The target is an Imm33 domain-containing immunity protein from Micromonosporaceae, and the sequence used here may be a single domain of it. Its site combines strands bearing aromatic and aliphatic side chains with neighbouring loops, and both parts include acidic residues. The binder is a 120-residue nanobody (VHH), and residues are numbered sequentially along each chain, not by an antibody scheme.

Target sequence: MTDKDIVGLDAGFSVGMHPINGLRHPAGKRSSGWYIWSGEDFPEVFHPQHVLHVVELLPEIRPYLDLPPGWRFLIAPGYEDVWQDDSLFDV

Starting design: QVQLQESGGGLVQAGGSLRLSCAASGSTSKFFGMGWYRQAPGKQRELLASIYRDGMTEYADSVKDRFTISRDNAKNTVYLQINSLKPEDTAVYYCNSKVHGRGSGITTYWGQGTQVTVSS

Predicted structure:
Amino acid sequence: MTDKDIVGLDAGFSVGMHPINGLRHPAGKRSSGWYIWSGEDFPEVFHPQHVLHVVELLPEIRPYLDLPPGWRFLIAPGYEDVWQDDSLFDV
Amino acid sequence: QVQLQESGGGLVQAGGSLRLSCAASGSTSKFFGMGWYRQAPGKQRELLASIYRDGMTEYADSVKDRFTISRDNAKNTVYLQINSLKPEDTAVYYCNSKVHGRGSGITTYWGQGTQVTVSS
Repeated sequence: MTDKDIVGLDAGFSVGMHPINGLRHPAGKRSSGWYIWSGEDFPEVFHPQHVLHVVELLPEIRPYLDLPPGWRFLIAPGYEDVWQDDSLFDV
Repeated sequence: QVQLQESGGGLVQAGGSLRLSCAASGSTSKFFGMGWYRQAPGKQRELLASIYRDGMTEYADSVKDRFTISRDNAKNTVYLQINSLKPEDTAVYYCNSKVHGRGSGITTYWGQGTQVTVSS
């Protein structure tokens, strides 16, 4: 995965809003497969962003971006969960 | 199973203060945060403040100068101090708990609410 690969970022994303969720679908050459959102609700719209830009906005997600397709994370202040979700391969 | 009970509401004059309480019971080990919301008649429920597991707090811009969220871990209780109250703060105030369940995302438990009425 490179800094120019595409991440789907929550169109309503707000810096400092928690929790931060990520999930990774299987993806093609230019997509990372990652979808990242903030807050309690799954967003209706994601905007394509480069990995570099998303990491600049959300440096706390960098440790998770190397997780393989099928993995998810949820982070909040003082809380972390990382798990595999096989349903991500059914799309 | 989680139960939340709000208390501390009531009638107060404009410029006054109240301290709302939210006592949690049941299985609290999976909370990643708790929050306070309010809903006035005919309005959508709005988030006021959140407190997370490590004690970090977040506030809505509309209230950040007047409201303070805090926690007493020994009592499993979260508080909302609401100061400089205005008639437009009149609402039912709810607390919630934010619980992470894998696969299902976030599950939210709500209390029954406590009424705050601010007279002019």

At the start, binder Phe32 in CDR1 rests on target Pro19, Ala76 and Tyr79. CDR2 covers target His18 and the stretch from Pro77 to Tyr79, while CDR3 reaches target Glu40, Leu74, Asp81 and Trp83. All structures and binding outcomes here are computed predictions, and none has been tested by experiment. Each trial mutates the best design so far, called the parent, and is compared with it.

Trial 1 makes G105L in CDR3, and the variant is predicted to bind the target about as well as the parent. Binder Gly105 has no stable contact, whereas leucine reaches target Phe42. Elsewhere, binder His100 loses its hydrogen bond to target Tyr79. The added hydrophobic contact brings no net benefit, and the mutation is not kept.

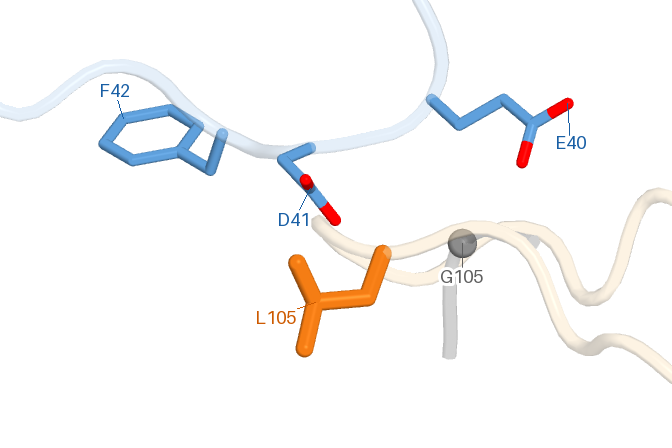
G105L near target Glu40, Asp41 and Phe42, with the old side chain in gray, the new one in orange and target residues in blue. Throughout, dashed lines are the polar contacts of just the one model drawn; the text counts only contacts that most of the models share.

Trial 2 pairs Y52M in CDR2 with I106Y in CDR3, making the nanobody a poorer predicted binder than the parent. Binder Tyr52 lies against target His18 and Pro77, and binder Ile106 against target Pro19, Glu40 and Leu74. The variant cannot be placed reliably, so its contacts are unknown. Removing one ring or crowding in another could each be responsible, and both mutations are dropped.

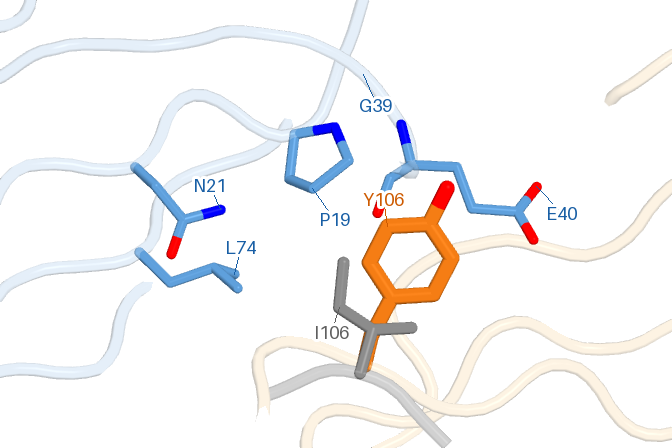
I106Y with target Pro19, Asn21, Gly39, Glu40 and Leu74.

Trial 3 combines R53L and D54M in CDR2, and the variant is expected to bind far less tightly than the parent. Binder Arg53 contacts target Gly78 and Tyr79, while binder Asp54 sits against target Pro77 and Gly78 and forms a main-chain hydrogen bond with that proline. No dependable binding mode emerges with hydrophobic residues at both positions. This trial cannot separate their effects, and the parent stays.

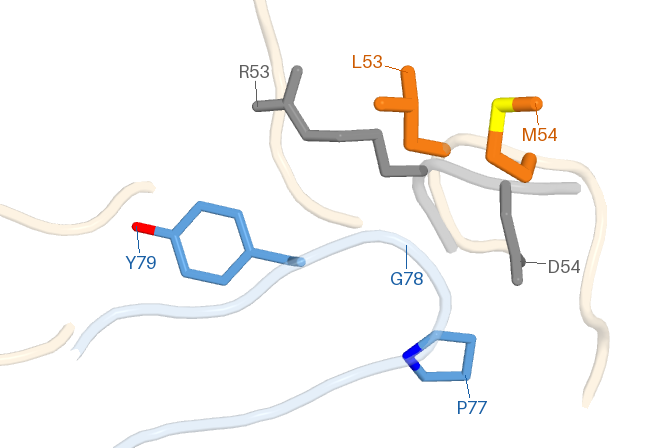
R53L and D54M, laid onto the parent's pose, with target Pro77, Gly78 and Tyr79.

Trial 4 checks R53K and M56V, also in CDR2, and in silico the pair looks like a wash. Binder Lys53 only grazes target Pro77, Gly78 and Tyr79, where arginine rests firmly on the latter two. Binder Val56 keeps methionine's contact with target Pro77, but the main-chain bond from binder Asp54 to that proline is lost. These details appear to have some slack, and neither mutation is adopted.

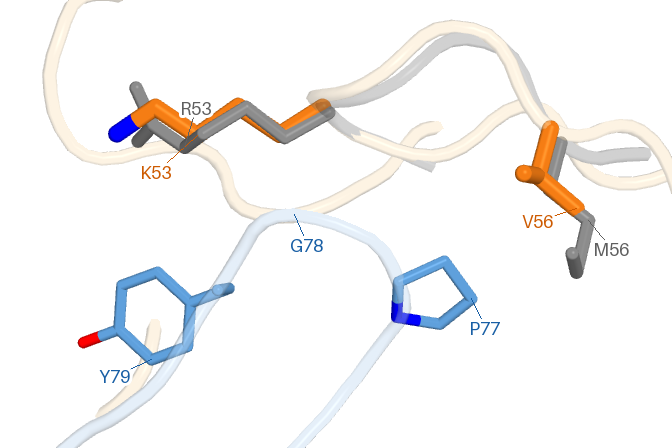
R53K and M56V beside target Pro77, Gly78 and Tyr79.

With F32K in CDR1 and D54A in CDR2, the trial 5 binder is predicted to grip the target far worse. The mutations remove the ring that covers target Pro19, Ala76 and Tyr79 and shorten the side chain beside target Pro77 and Gly78. The variant has no trustworthy placement and is discarded. Burying lysine's charge on a largely nonpolar patch is a plausible cost, although the alanine may contribute.

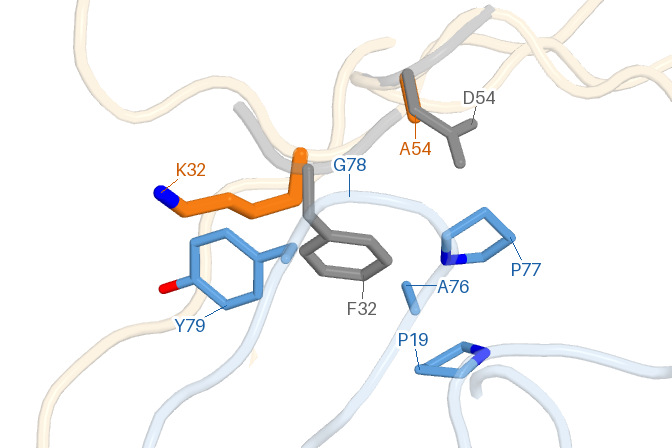
F32K and D54A, superimposed on the parent's pose, with target Pro19, Ala76, Pro77, Gly78 and Tyr79.

Trial 6 makes D54M alone, and this variant is predicted to bind the target far worse. The parent's close approach to target Pro77 and Gly78 gives way to an uncertain pose, so D54M is enough to produce a loss like that of trial 3. Methionine could in principle make the same main-chain bond, which suggests that its long, nonpolar side chain fits badly or alters the CDR2 turn. Binder Asp54 stays.

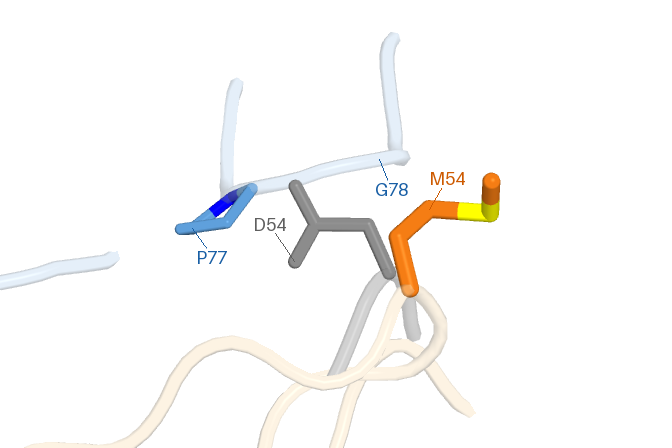
D54M, laid onto the parent's pose, next to target Pro77 and Gly78.

In trial 7, H100Y in CDR3 makes the nanobody a poorer predicted binder relative to the parent. Binder His100 nestles among target Leu74, Tyr79, Asp81 and Trp83, hydrogen bonding to the tyrosine and the aspartate. The variant's contacts cannot be assigned with confidence. Tyrosine is aromatic too, but it is longer and probably cannot put a polar atom where histidine does, and the mutation is rejected.

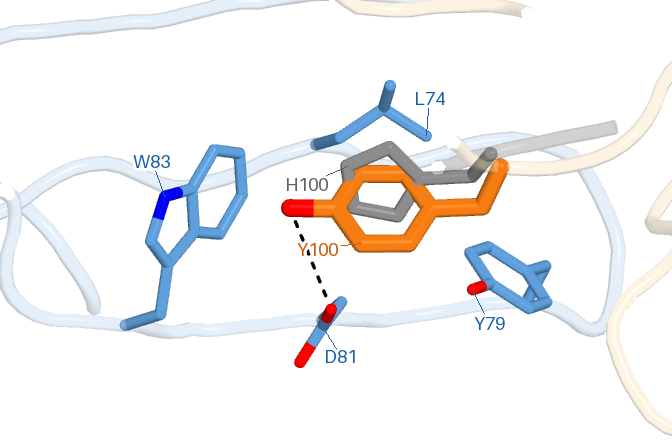
H100Y among target Leu74, Tyr79, Asp81 and Trp83.

Trial 8 joins F32Y with H100I, and by prediction the variant may well bind less tightly than the parent. Binder Tyr32 adds a hydroxyl to the ring facing target Pro19, Ala76 and Tyr79, while binder Ile100 has no side-chain group to hydrogen bond with target Tyr79 or Asp81. Either could matter, and the modelled complex is too uncertain to tell. Neither is carried forward.

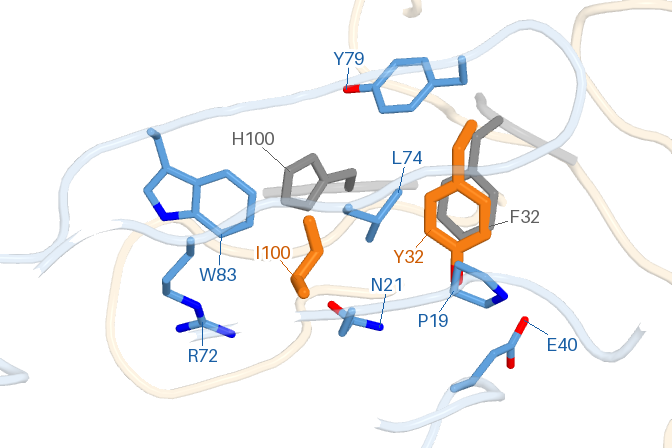
F32Y and H100I with target Pro19, Asn21, Glu40, Arg72, Leu74, Tyr79 and Trp83.

Trial 9 tests F32S with E58M in CDR2, and the computed result looks like a large downgrade. Serine is too small to replace the ring of binder Phe32 over target Pro19, Ala76 and Tyr79, whereas binder Glu58 only brushes target Gly16 and His18 in the parent. That makes the lost ring the likelier cause, but it is not isolated and the variant has no settled pose. The starting design remains the parent.

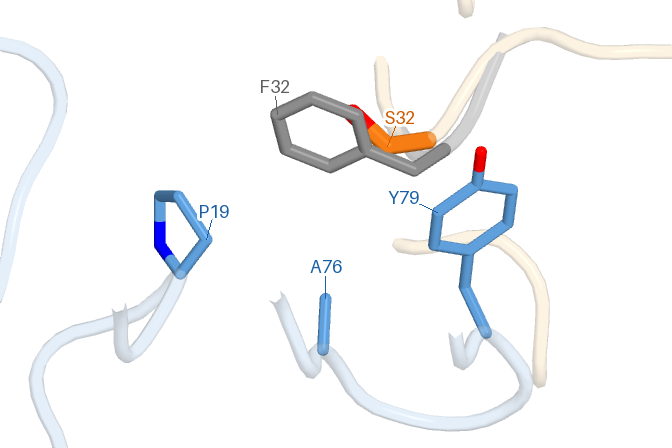
F32S, overlaid on the parent's pose, with target Pro19, Ala76 and Tyr79.

With K30N in CDR1 and I106T in CDR3, the trial 10 binder is predicted to grip the target better. Binder Lys30 has no regular partner, and asparagine there lightly touches target Tyr79. Binder Thr106 keeps isoleucine's contact with target Glu40 but gives up target Pro19 and Leu74, and binder His100 loses its hydrogen bond to target Tyr79. The contacts do not explain the gain, though a smaller, polar residue may suit the neighbouring carboxylate. Both mutations enter the parent.

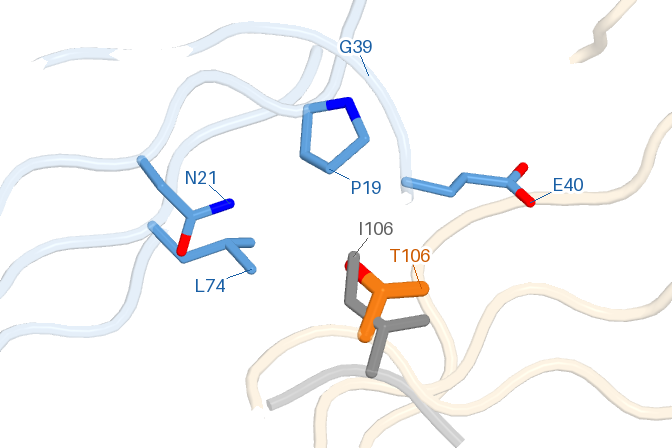
I106T with target Pro19, Asn21, Gly39, Glu40 and Leu74.

Trial 11 makes R53L alone, and the variant is predicted to bind the target better. Where arginine contacts target Gly78 and Tyr79, binder Leu53 settles on the tyrosine, and binder Asn96 gains a hydrogen bond to target Glu40. Leucine may offer the aromatic ring a nonpolar surface without the charge and flexibility of arginine or lysine. The mutation is kept, and its result suggests that D54M masks a useful change in trial 3.

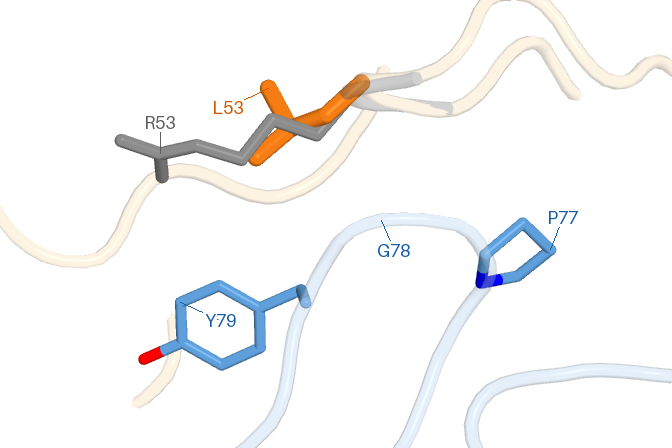
R53L beside target Pro77, Gly78 and Tyr79.

In trial 12, T107D and T108N in CDR3 make the nanobody a better predicted binder than the parent. Binder position 107 has no persistent target contact before or after, while Asn108 turns threonine's glancing contact with target Glu40 into a hydrogen bond. Backbone hydrogen bonds also appear from binder Leu53 to target Pro77 and from binder Arg102 and Gly103 to target Arg72. Meanwhile, target Glu40 loses its bond to binder Asn96 and its packing with binder Lys98. The benefit may come from a wider resettling of the loops, and both mutations are carried forward.

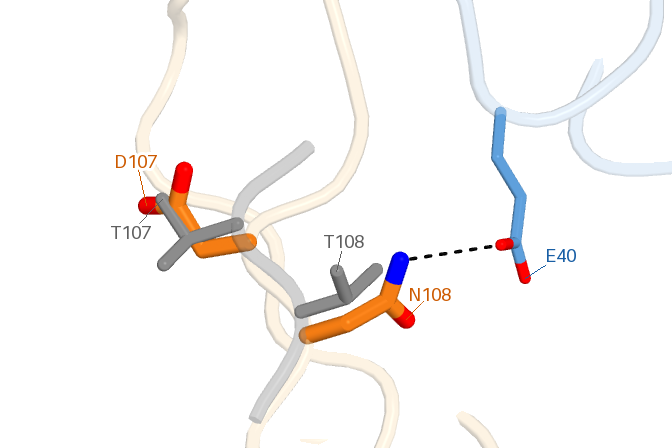
T107D and T108N with target Glu40.

Trial 13 combines D54S in CDR2 with S104T in CDR3, and as modelled the variant may well bind as tightly as the parent. Binder Ser54 stays against target Pro77 and makes a main-chain bond to it, but loses aspartate's contact with target Gly78. Binder Thr104 retains serine's backbone bond to target Trp37 and its contact with target Phe42, adding packing against the tryptophan. Binder position 54 thus seems able to do without a charge when its residue is small and polar. The parent is unchanged.

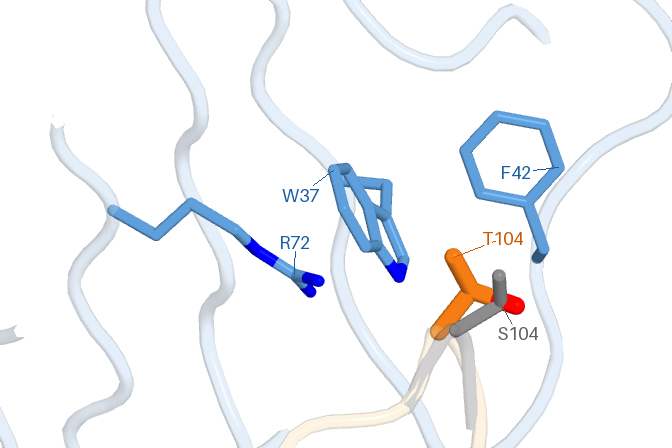
S104T near target Trp37, Phe42 and Arg72.

Trial 14 checks G105K and N108R in CDR3, and in silico the pair looks like an upgrade. Binder Gly105 only skims target Glu40, whereas lysine lies against target Asp41. Binder Arg108 replaces asparagine's hydrogen bond with packing on target Glu40 and salt bridges to both acids. Binder Lys98 regains its packing on target Glu40, and target Arg72 gains a hydrogen bond from binder Ser104 while losing that from binder Arg102. Positive charge plausibly complements this acidic loop, though neither mutation can be credited alone. Both are kept.

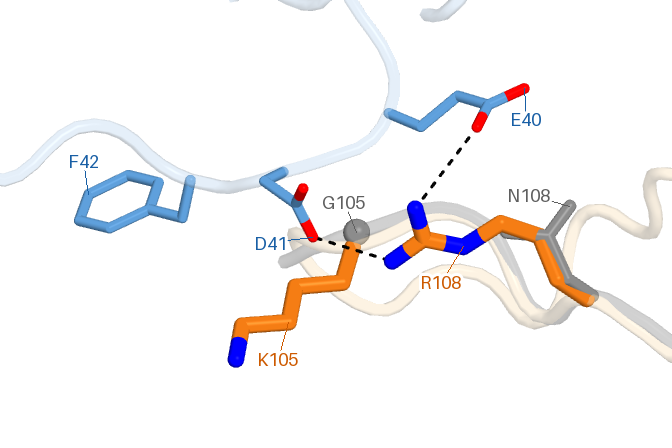
G105K and N108R with target Glu40, Asp41 and Phe42.

With K98Q in CDR3, the trial 15 binder is predicted to grip the target far worse. Binder Lys98 lies against target Glu40 and forms a salt bridge with it, and the glutamine variant yields no reliable complex. Glutamine is also long and polar but carries no charge, so the ion pair is probably what matters. Binder Lys105 and Arg108 apparently cannot compensate, and Lys98 stays.

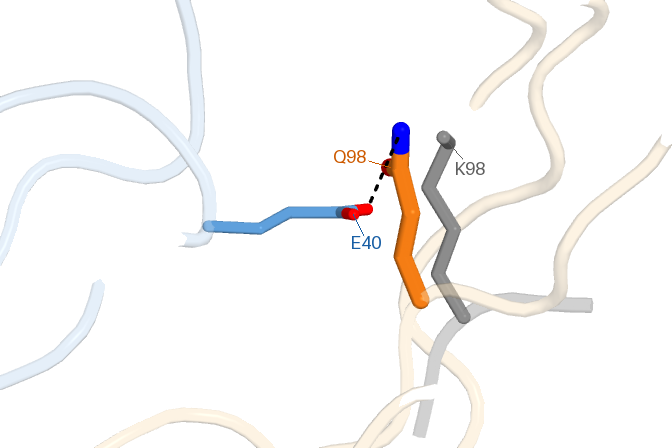
K98Q next to target Glu40.

Trial 16 makes M56K in CDR2, and the variant is expected to bind the target about as well. Lysine rests on target Pro77 as methionine does, presumably through its aliphatic stem, while binder Lys98 loses its packing on target Glu40. Together with the valine of trial 4, this suggests that binder position 56 accepts varied side chains that offer the proline some hydrocarbon. The parent keeps methionine.

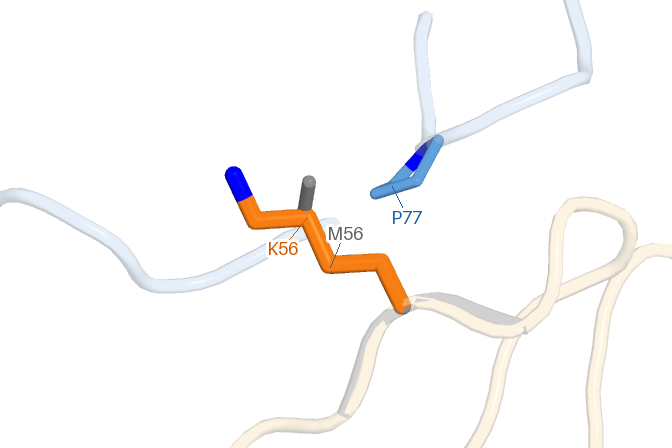
M56K beside target Pro77.

In trial 17, Y52R and D54N in CDR2 make the nanobody a far poorer predicted binder than the parent. Binder Tyr52 by now contacts target His18, Ala76 and Pro77 and hydrogen bonds to the histidine's backbone, while binder Asp54 lies on target Pro77 and Gly78. The variant cannot be positioned with confidence and is dropped. Losing the ring is the more drastic chemical change, but an effect of the asparagine is not excluded.

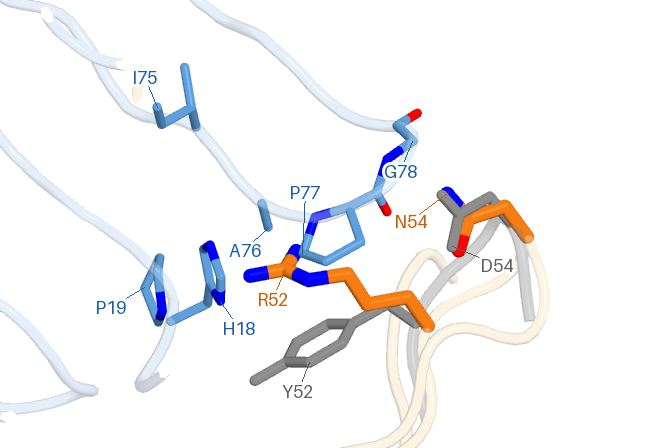
Y52R and D54N, laid onto the parent's pose, with target His18, Pro19, Ile75, Ala76, Pro77 and Gly78.

Trial 18 pairs F31M in CDR1 with R108N in CDR3, and by prediction the variant may well bind as tightly as the parent. Binder position 31 stays in marginal contact with target Tyr79. Binder Asn108 trades the salt bridges to target Glu40 and Asp41 for a hydrogen bond to the glutamate. Packing is also lost between binder Tyr52 and target Ala76, and between binder Lys98 and target Glu40. Unless methionine compensates, the arginine is dispensable, which hints that G105K contributes in trial 14. The parent stays.

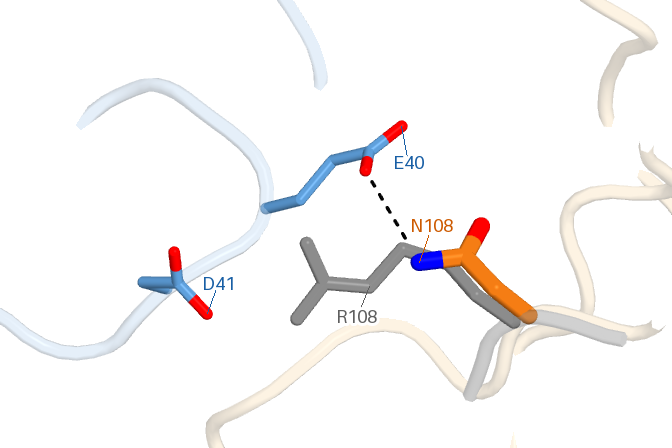
R108N with target Glu40 and Asp41.

The best design overall is that of trial 14, which differs from the start by K30N, R53L, G105K, I106T, T107D and T108R. It is predicted to bind far better than the starting design, and its interface is modelled with confidence.

Final design: QVQLQESGGGLVQAGGSLRLSCAASGSTSNFFGMGWYRQAPGKQRELLASIYLDGMTEYADSVKDRFTISRDNAKNTVYLQINSLKPEDTAVYYCNSKVHGRGSKTDRYWGQGTQVTVSS

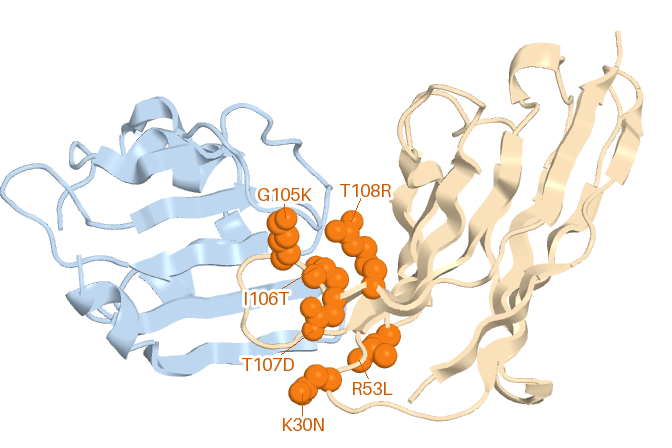
The whole final complex, with the target in pale blue, the binder in pale orange and side chains that differ from the start as orange spheres.

The predictions favor a binder that covers target Pro19 and Ala76 to Tyr79 with rings and other nonpolar groups. Binder Phe32, Tyr52 and Leu53 do this, although only the leucine is supported by a single mutation. Beside target Pro77, binder position 54 does best with a short polar residue, aspartate or serine. Histidine is favored at binder position 100, where it fits among target Leu74, Tyr79 and Trp83 and bonds to target Asp81. Binder Arg102 also pairs with that aspartate, though it is never varied.

Opposite target Glu40 and Asp41, the predictions favor a polar, positively charged CDR3, with Lys98 above all, accompanied by Lys105, Thr106 and either arginine or asparagine at 108. Binder positions 31, 56 and 104 appear to tolerate the substitutions tried. The clearest things to avoid in the binder are neutralizing Lys98, placing a long hydrophobic side chain at 54 and enlarging His100 to tyrosine. Replacing Phe32 or Tyr52 also looks risky, since every paired mutation that does so lowers predicted binding.